Designing a Minibinder Against a Thioredoxin Domain-Containing Protein

The target is a thioredoxin domain-containing protein from Lactobacillales, and the binder is a minibinder of 67 residues.

Target sequence: MTFQTDKITYQDAIKLGKDTAKVKVVEYYNLACPDALNYQEQFAFFLDPLIQTGQVQRILKHYDKTSPRLQKGNLVHDYIDYDNQEAAYTMADQYLRSQNDWARLDLDKVEAYLAQQGRVQQDNSELAARVFEEAQAVGVGAVPTVFIEDQAFVETVDPEAFKQAIMERI
Starting binder sequence: MSRKERFEPSDLFTREQNEKLLERYREWNEEIIEKLSKSGDNTPEEVEEFRKAAAENLEDYREFYLS

Computed backbone of the complex, before any changes:
Amino acid sequence: MTFQTDKITYQDAIKLGKDTAKVKVVEYYNLACPDALNYQEQFAFFLDPLIQTGQVQRILKHYDKTSPRLQKGNLVHDYIDYDNQEAAYTMADQYLRSQNDWARLDLDKVEAYLAQQGRVQQDNSELAARVFEEAQAVGVGAVPTVFIEDQAFVETVDPEAFKQAIMERI
Amino acid sequence: MSRKERFEPSDLFTREQNEKLLERYREWNEEIIEKLSKSGDNTPEEVEEFRKAAAENLEDYREFYLS
Repeated sequence: MTFQTDKITYQDAIKLGKDTAKVKVVEYYNLACPDALNYQEQFAFFLDPLIQTGQVQRILKHYDKTSPRLQKGNLVHDYIDYDNQEAAYTMADQYLRSQNDWARLDLDKVEAYLAQQGRVQQDNSELAARVFEEAQAVGVGAVPTVFIEDQAFVETVDPEAFKQAIMERI
Repeated sequence: MSRKERFEPSDLFTREQNEKLLERYREWNEEIIEKLSKSGDNTPEEVEEFRKAAAENLEDYREFYLS
């Protein structure tokens, strides 16, 4: 599988850490994806102190998908306020961790769930289209797909390989 | 705000699995500290900053998933 990593941008994303960080971790995922939850639970704590001390920047891209479950994630992505990065990550992390409460509902019920929690639909269609087109141009199909610079990890991420990819570059 | 005050822990992993993850993070953090110490790119102060951040992160993890 060949990825066009030169087409990755750092736009239209949630950024954790400094733009000056030595290592970029670019993540294409969907909030309804179970493998994305598994990735977050396994690796976010490992990356957090590296982010805090300026070694790593995580760049999180919400990738809209067409499968029935992932379409529920597409809806939730439209409620993320990307103009407020701290709030955006807080909501994204919360909904990822609670996906079993909403991802199995019909779409109209997911919308009601979001409204009941006080969430407000944003105008994200252009951002979502740019991320979709970028993911297609890079060659991303499955989610999550995570890039540590030019090295890719697809769906089920091997912990030792992931650690080594970070260690080699810091 | 601590992670515990802000979010509920997911139940994706069992307590035993979370204990193994805590130990894995500790081991990986020691490897990072060693790498940063030997690198020509990091001052002793920068390495100590990471050591402190990593220690706080491990305590937050323990409190969030294992308390």

Every structure described here is a computed model, and whether an edit helps, hurts or leaves binding unchanged was also judged by computation, not by experiment.

The first variant was R3K/Y25H/Y61F. In the starting design, R3, in the N-terminal loop, lay against the target's F45 and formed a salt bridge with its D48, though the target's like-charged R97 was close by. Y25, in helix 1, hydrogen-bonded to the target's backbone at E41 and Q42 and sat against Q42, F45 and F46. Y61, in helix 2, rested on F45. Together the three edits were predicted to be helpful, and they became the working design. K3 made no lasting contact, H25 kept only F46, and F61 stayed on F45. The contacts do not explain the gain, since several were lost at the edited positions, and no edit was tested alone.

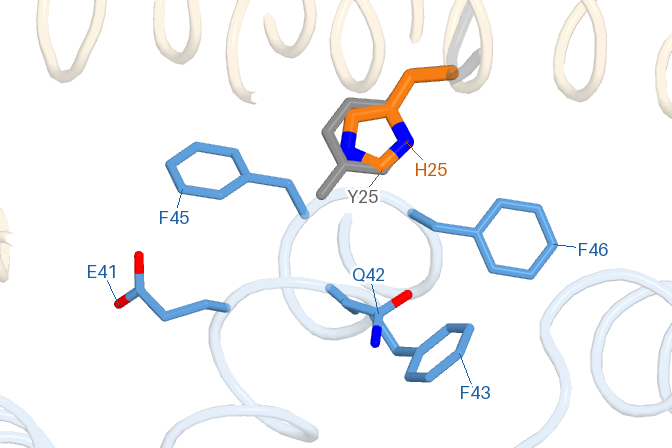
Y25H in the binder, with the old side chain in gray, the new one in orange and the target's E41, Q42, F43, F45 and F46 in blue. The close-ups each come from a single predicted structure, whose polar contacts are dashed; some don't hold up in repeat predictions, and the text doesn't count them.

The next variant was N29M/K35H/F64L. In helix 1, N29 only grazed the target's P49, while K35 hydrogen-bonded to the backbone of M167 and lay against M167 and I170. F64, in helix 2, sat on R97. The set was predicted to be harmless but no improvement, so the working design stayed as it was. M29 reached the target's F46 and P49, H35 kept all of K35's contacts, and L64 let go of R97 and only brushed F45. Histidine can hydrogen-bond as lysine does, which may be why position 35 accepted the swap.

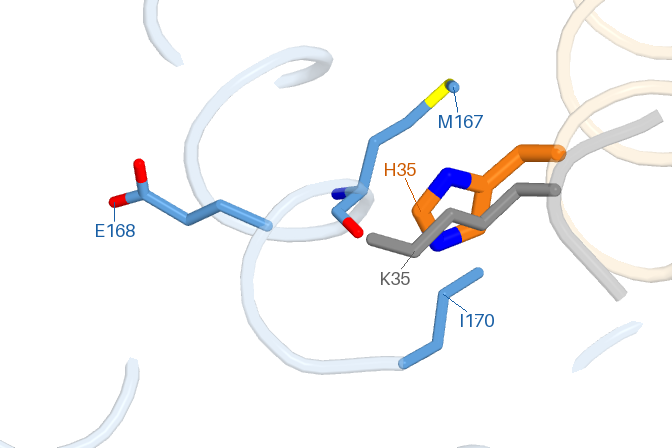
K35H in the binder, beside the target's M167, E168 and I170.

In N42Y/F50Y/N57T, the old N42 was a loop residue at the fringe of the target's Q55. F50 and N57 are both in helix 2: F50 sat against P49 and L50, and N57 hydrogen-bonded to the backbone of F45 while touching F45 and P49. This variant was predicted to make no real difference, and it was not carried forward. Y42 now lay against the target's Q55 and I170, Y50 held the same contacts as F50, and T57 kept its neighbors but lost the hydrogen bond. Tyrosine keeps phenylalanine's aromatic ring, which probably explains the unchanged contacts at position 50.

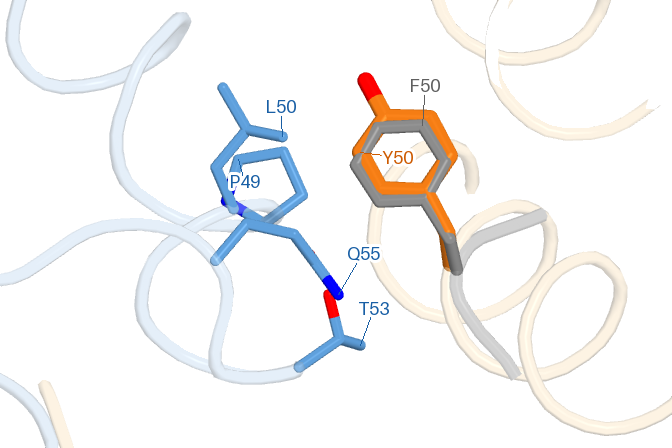
F50Y in the binder, beside the target's P49, L50, T53 and Q55.

L12F/D41N/A54L changed two loop residues and one in helix 2. L12 nestled against the target's L37, N38 and E41, D41 formed a salt bridge with K22, and A54 touched P49. The combination was predicted to be very harmful, and the working design was kept. Yet F12 touched the same three target residues and L54 still met P49. Only the salt bridge was lost at the edited positions, since neutral N41 cannot form one. That seems too little to account for so large a drop, and the contacts do not show which edit was to blame.

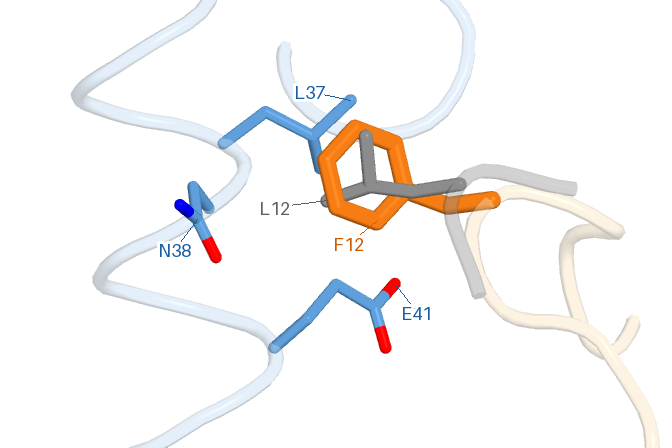
L12F in the binder, beside the target's L37, N38 and E41.

In L21H/N57H/D60V, L21, in helix 1, skimmed the target's E41 and Q42. In helix 2, N57 made the F45 and P49 contacts already described, and D60 lay at the edge of F45. The variant was predicted to be neutral, and the working design stood. H21 still skimmed Q42, V60 settled on F45, and H57 left F45 for D48 and P49, with a hydrogen bond to Q52. The new contacts may simply have offset the lost ones.

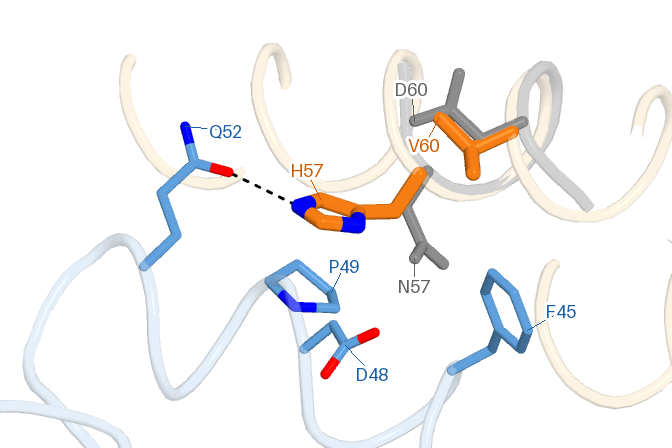
N57H and D60V in the binder, beside the target's F45, D48, P49 and Q52.

F7Q/F50E/Y65K replaced three aromatic residues with polar or charged ones. F7, in the loop, lay on the target's Q94, and F50 on P49 and L50. Y65, near the end of helix 2, hydrogen-bonded to E41 and R97 and leaned on E41 and F45. The exchange was predicted to be harmless, with no gain to carry forward. Q7 hydrogen-bonded to the backbone of the target's T90, E50 to T53, and K65 formed a salt bridge with E41. Each new side chain found a polar partner, which may have made up for the lost aromatic surface.

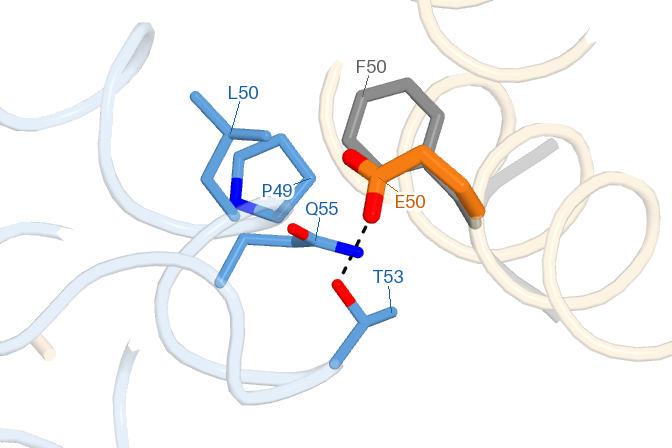
F50E in the binder, beside the target's P49, L50, T53 and Q55.

E5D/E49A/N57T began from E5, a loop residue at the margin of the target's T90; E49, in helix 2 against T53; and N57, on F45 and P49. Binding was predicted to be about the same, and the working design did not change. D5 lost touch with the target, A49 scarcely reached T53, and T57 again kept its neighbors without the hydrogen bond. The contacts given up here probably contribute little.

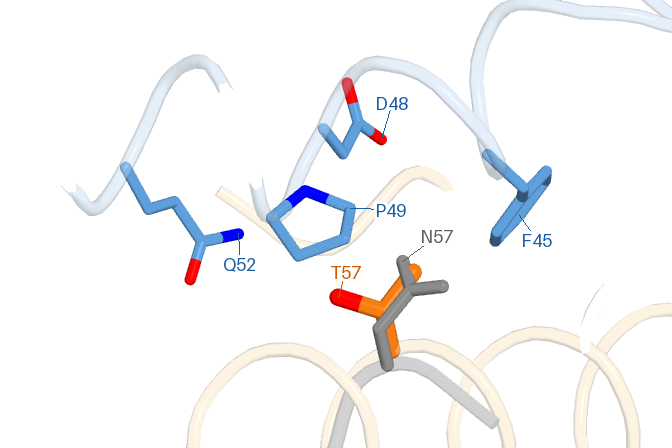
N57T in the binder, beside the target's F45, D48, P49 and Q52.

R6W/E8I altered two residues of the N-terminal loop. R6 had no lasting contact with the target, and E8 came only marginally near R97. The pair was predicted to be helpful and became the new working design. W6 covered the target's Y89, T90 and D93, and its backbone hydrogen-bonded to Q94, while I8 lay on Q94. Nearby, K3 now formed a salt bridge with D48, and the backbone of M1 hydrogen-bonded to E86. Tryptophan's large aromatic surface is a likely source of the gain, though the two edits were not separated.

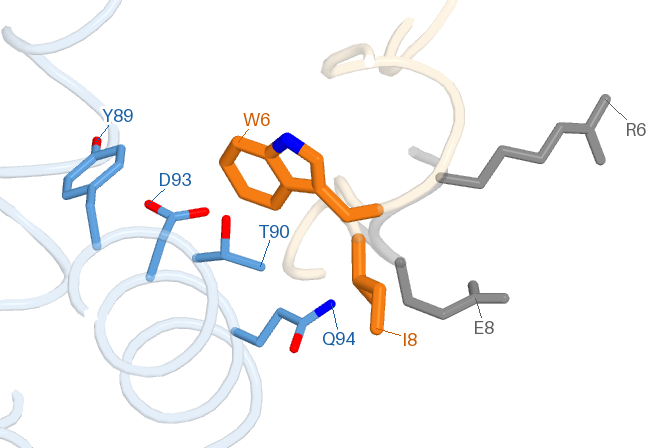
R6W and E8I in the binder, beside the target's Y89, T90, D93 and Q94.

L12E/E31Q returned to L12, on the target's L37, N38 and E41, and added E31, a helix 1 residue in a salt bridge with K163. The variant was predicted to be very harmful, and the working design stayed. Q31 still hydrogen-bonded to K163, but E12 touched nothing lasting. The whole binder moved in the model, and K3 lost D48. A negative charge at position 12 would probably be repelled by the target's E41.

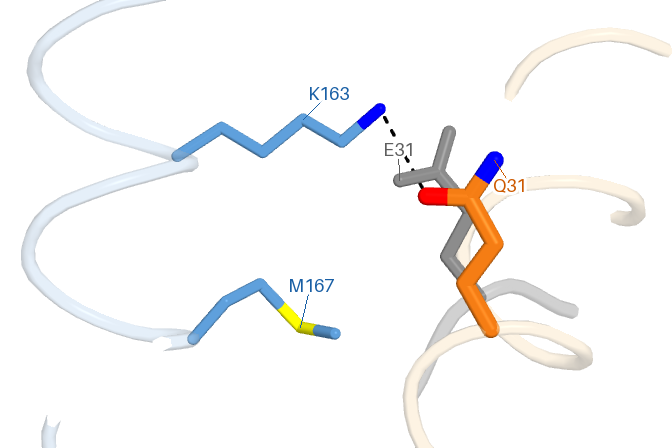
E31Q in the binder, beside the target's K163 and M167.

In I8V/A53K/D60Y, I8 lay on the target's Q94, A53, in helix 2, on P49 and Q52, and D60 near F45. These edits were predicted to be harmless, but brought nothing to carry forward. V8 slipped from Q94 to the fringe of R97, K53 kept its contacts and added the target's T53, and Y60 remained at the edge of F45. Position 53 seems to have room for a longer side chain.

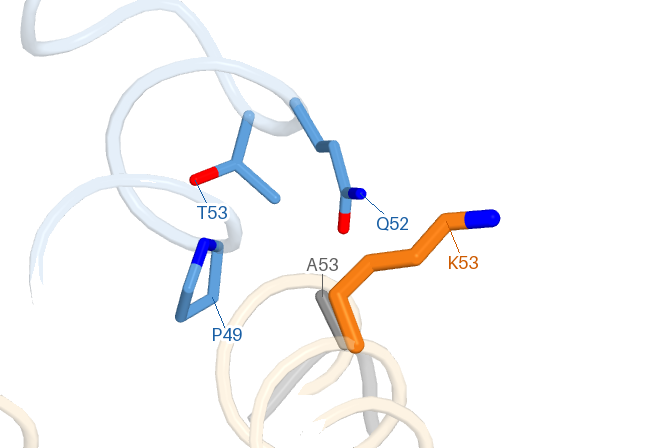
A53K in the binder, beside the target's P49, Q52 and T53.

S10D/Y65Q affected two residues that shared a partner. S10, in the loop, hydrogen-bonded to the target's E41 and sat against R97; Y65 hydrogen-bonded to both and touched F45. A severe loss was predicted, so the edits were dropped. D10 had no lasting contact, Q65 only grazed E41 and R97, and K3 lost its salt bridge with D48. Aspartate's negative charge probably suits a place beside E41 poorly.

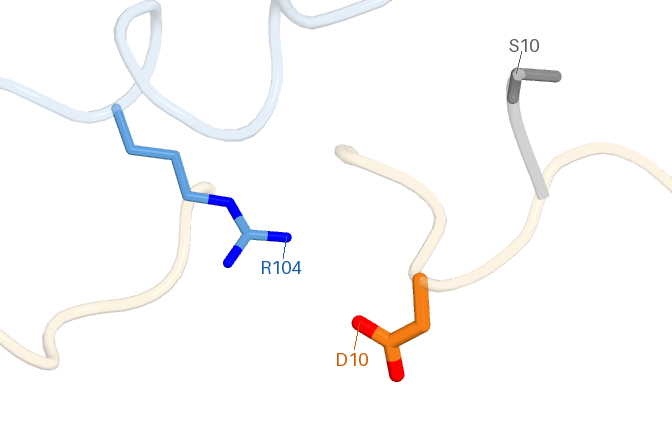
S10D in the binder, with the old binder laid onto the new pose, near the target's R104.

In F13N/H25Y/F64W, F13, in the loop, sat on the target's E41 and Q42, H25 on F45 and F46, and F64 on F45. The variant was predicted to be very harmful, and the working design held. Y25 kept its neighbors and regained a hydrogen bond to the backbone of Q42, but N13 and W64 had no steady partner, and the binder shifted. Small, polar asparagine is probably a poor stand-in for phenylalanine at 13, although W64 may share the blame.

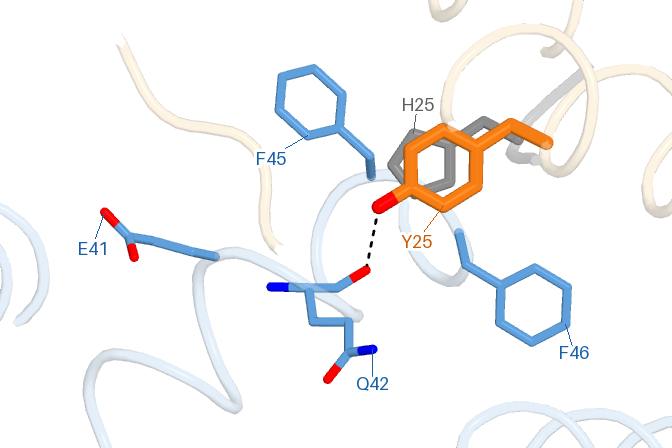
H25Y in the binder, beside the target's E41, Q42, F45 and F46.

S10D/L36D/F61Y combined the loop residue S10, on the target's E41 and R97, with L36, in helix 1 against I170, and F61, in helix 2 on F45. It was predicted to be strongly harmful and was set aside. Y61 stayed on F45, but D10 touched nothing, D36 barely met Q55, and the binder moved. A charged aspartate is probably a poor replacement for leucine beside I170, but S10D was present too.

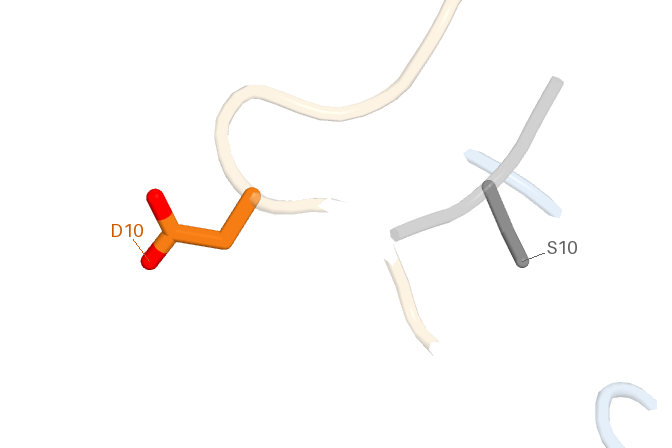
S10D in the binder, with the old binder laid onto the new pose and no target residue close enough to be drawn.

In K35W/F50W/Y65N, K35 hydrogen-bonded to the backbone of the target's M167 and touched M167 and I170, F50 sat on P49 and L50, and Y65 hydrogen-bonded to E41 and R97. The prediction was a large loss, and the working design remained. W35 kept M167 but not I170, W50 added T53, and N65 only brushed E41. Asparagine is probably too short to replace Y65, though the tryptophans cannot be cleared.

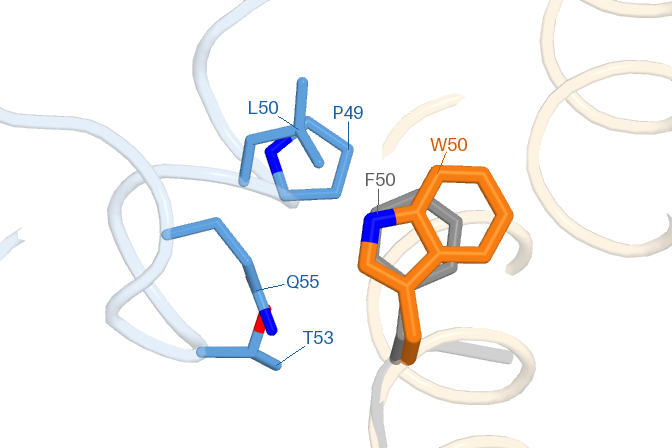
F50W in the binder, beside the target's P49, L50, T53 and Q55.

I32S/F61S took the same replacement to both helices. I32, in helix 1, was buried against the target's F46, L50, M167 and I170, and F61 lay on F45. The variant was predicted to be very harmful and went no further. S32 reached only the margin of K163, S61 that of F45 and P49, and the binder shifted. Serine is probably too small and polar to fill these greasy contacts.

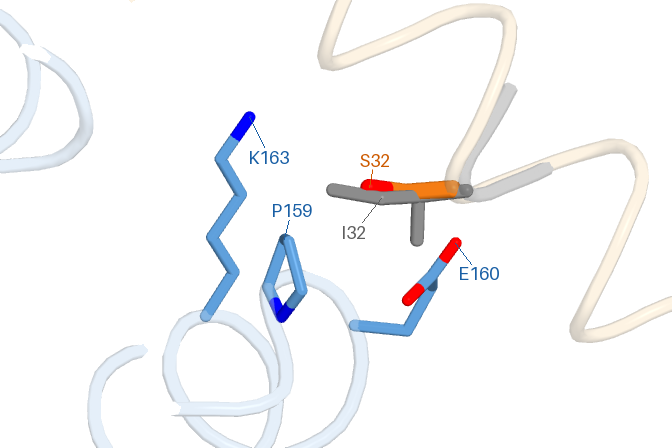
I32S in the binder, with the old binder laid onto the new pose, beside the target's P159, E160 and K163.

E31S/A53T started from E31, in its salt bridge with the target's K163, and A53, on P49 and Q52. It was predicted to be harmless, and the working design was retained. S31 hydrogen-bonded to K163, while the binder's new threonine kept P49 and Q52 and added the target's T53. The hydrogen bond may partly stand in for the salt bridge, which makes E31Q a less likely culprit in the earlier L12E/E31Q variant.

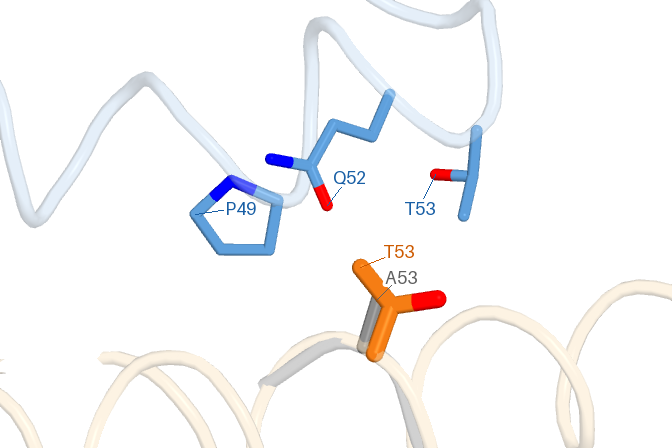
A53T in the binder, beside the target's P49, Q52 and T53.

A54S/N57D/F64Y lay entirely in helix 2, where A54 and N57 touched the target's P49 and F64 touched F45. No meaningful change was predicted, so nothing was carried forward. S54 and Y64 kept their contacts, and D57 met F45 and P49 despite the like charge of D48 nearby. The replacements are close in size to the originals, which may be why they were tolerated.

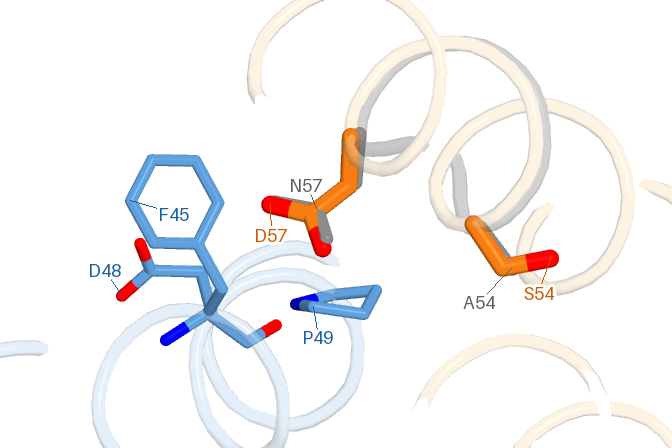
N57D and A54S in the binder, beside the target's F45, D48 and P49.

L12Y/Y65L paired L12, on the target's L37, N38 and E41, with Y65, hydrogen-bonded to E41 and R97. The outcome was predicted to be very harmful, and the working design stood. Neither new side chain held a lasting contact, and the binder shifted. Leucine's side chain cannot hydrogen-bond, so L65 could not replace Y65's links, but the effect of L12Y cannot be separated from this.

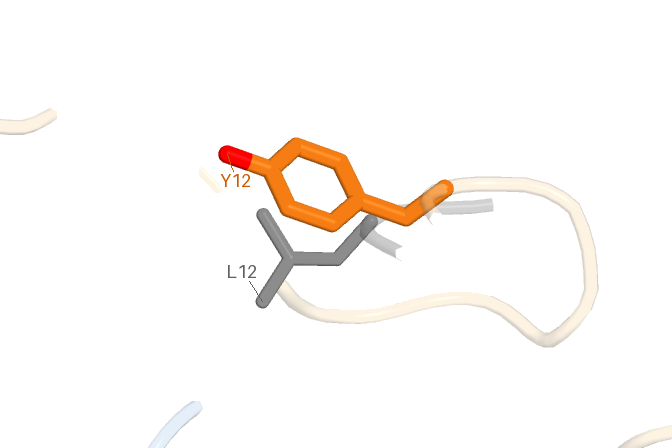
L12Y in the binder, with the old binder laid onto the new pose and no target residue close enough to be drawn.

L12F/F13A changed neighboring loop residues, L12 on the target's L37, N38 and E41, and F13 on E41 and Q42. It was predicted to be strongly harmful and was not adopted. Both new side chains lost the target, and K3 lost D48. Alanine is probably too small to replace F13; F12, which had kept its contacts in an earlier variant, did not keep them here.

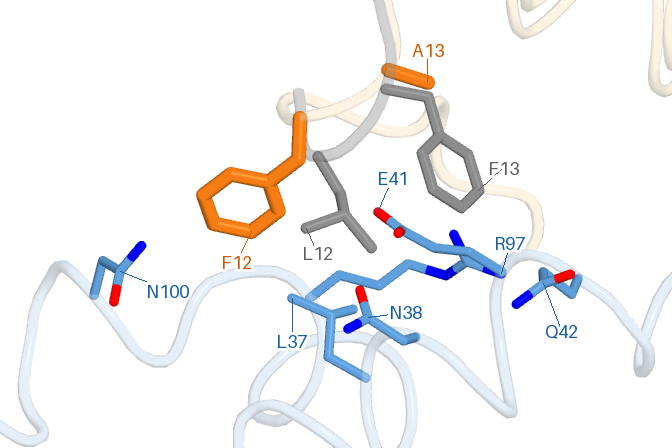
L12F and F13A in the binder, beside the target's L37, N38, E41, Q42, R97 and N100.

The overall best was therefore the R6W/E8I variant, which also carried R3K/Y25H/Y61F. It was predicted to be far better than the starting design.

Final binder sequence: MSKKEWFIPSDLFTREQNEKLLERHREWNEEIIEKLSKSGDNTPEEVEEFRKAAAENLEDFREFYLS

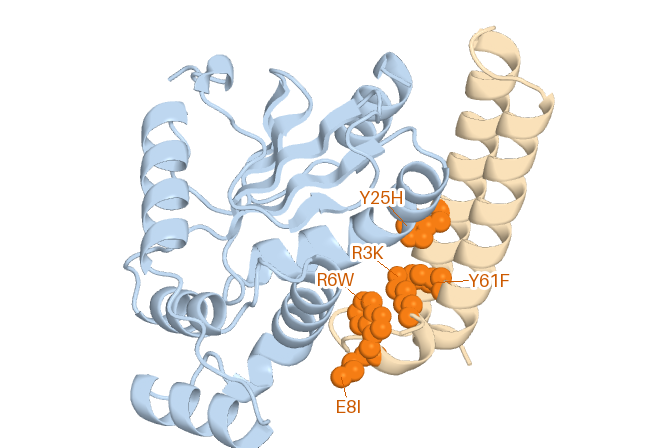
The whole final complex, with the target in pale blue, the binder in pale orange and the side chains that differ from the start shown as orange spheres.

What does this target want from a binder? The predictions favor a broad aromatic residue at position 6, over the target's Y89, T90 and D93, with a small hydrophobic one at position 8. They favor leucine at 12: phenylalanine, tyrosine and glutamate all appeared in strongly harmful variants, though always with other edits. Phenylalanine at 13, isoleucine at 32 and leucine at 36 look worth keeping for the same reason, with the same doubt. At 61, an aromatic ring on the target's F45 seems to be wanted, and serine is best avoided.

Polar contacts matter near the target's E41 and R97. Serine suits position 10, while aspartate there coincided with a large predicted loss both times. Position 65 favors a side chain that can reach E41: tyrosine does, and lysine was tolerated, but glutamine, asparagine and leucine came with large losses in combined variants.

Other positions are more forgiving. Position 57 accepted threonine, histidine and aspartate, 53 accepted lysine and threonine, and 31 accepted serine. Position 50 took tyrosine or glutamate, but tryptophan appeared there only in a harmful combination. The predictions therefore favor protecting the loop and the greasy face of helix 1, and exploring more freely at these tolerant positions.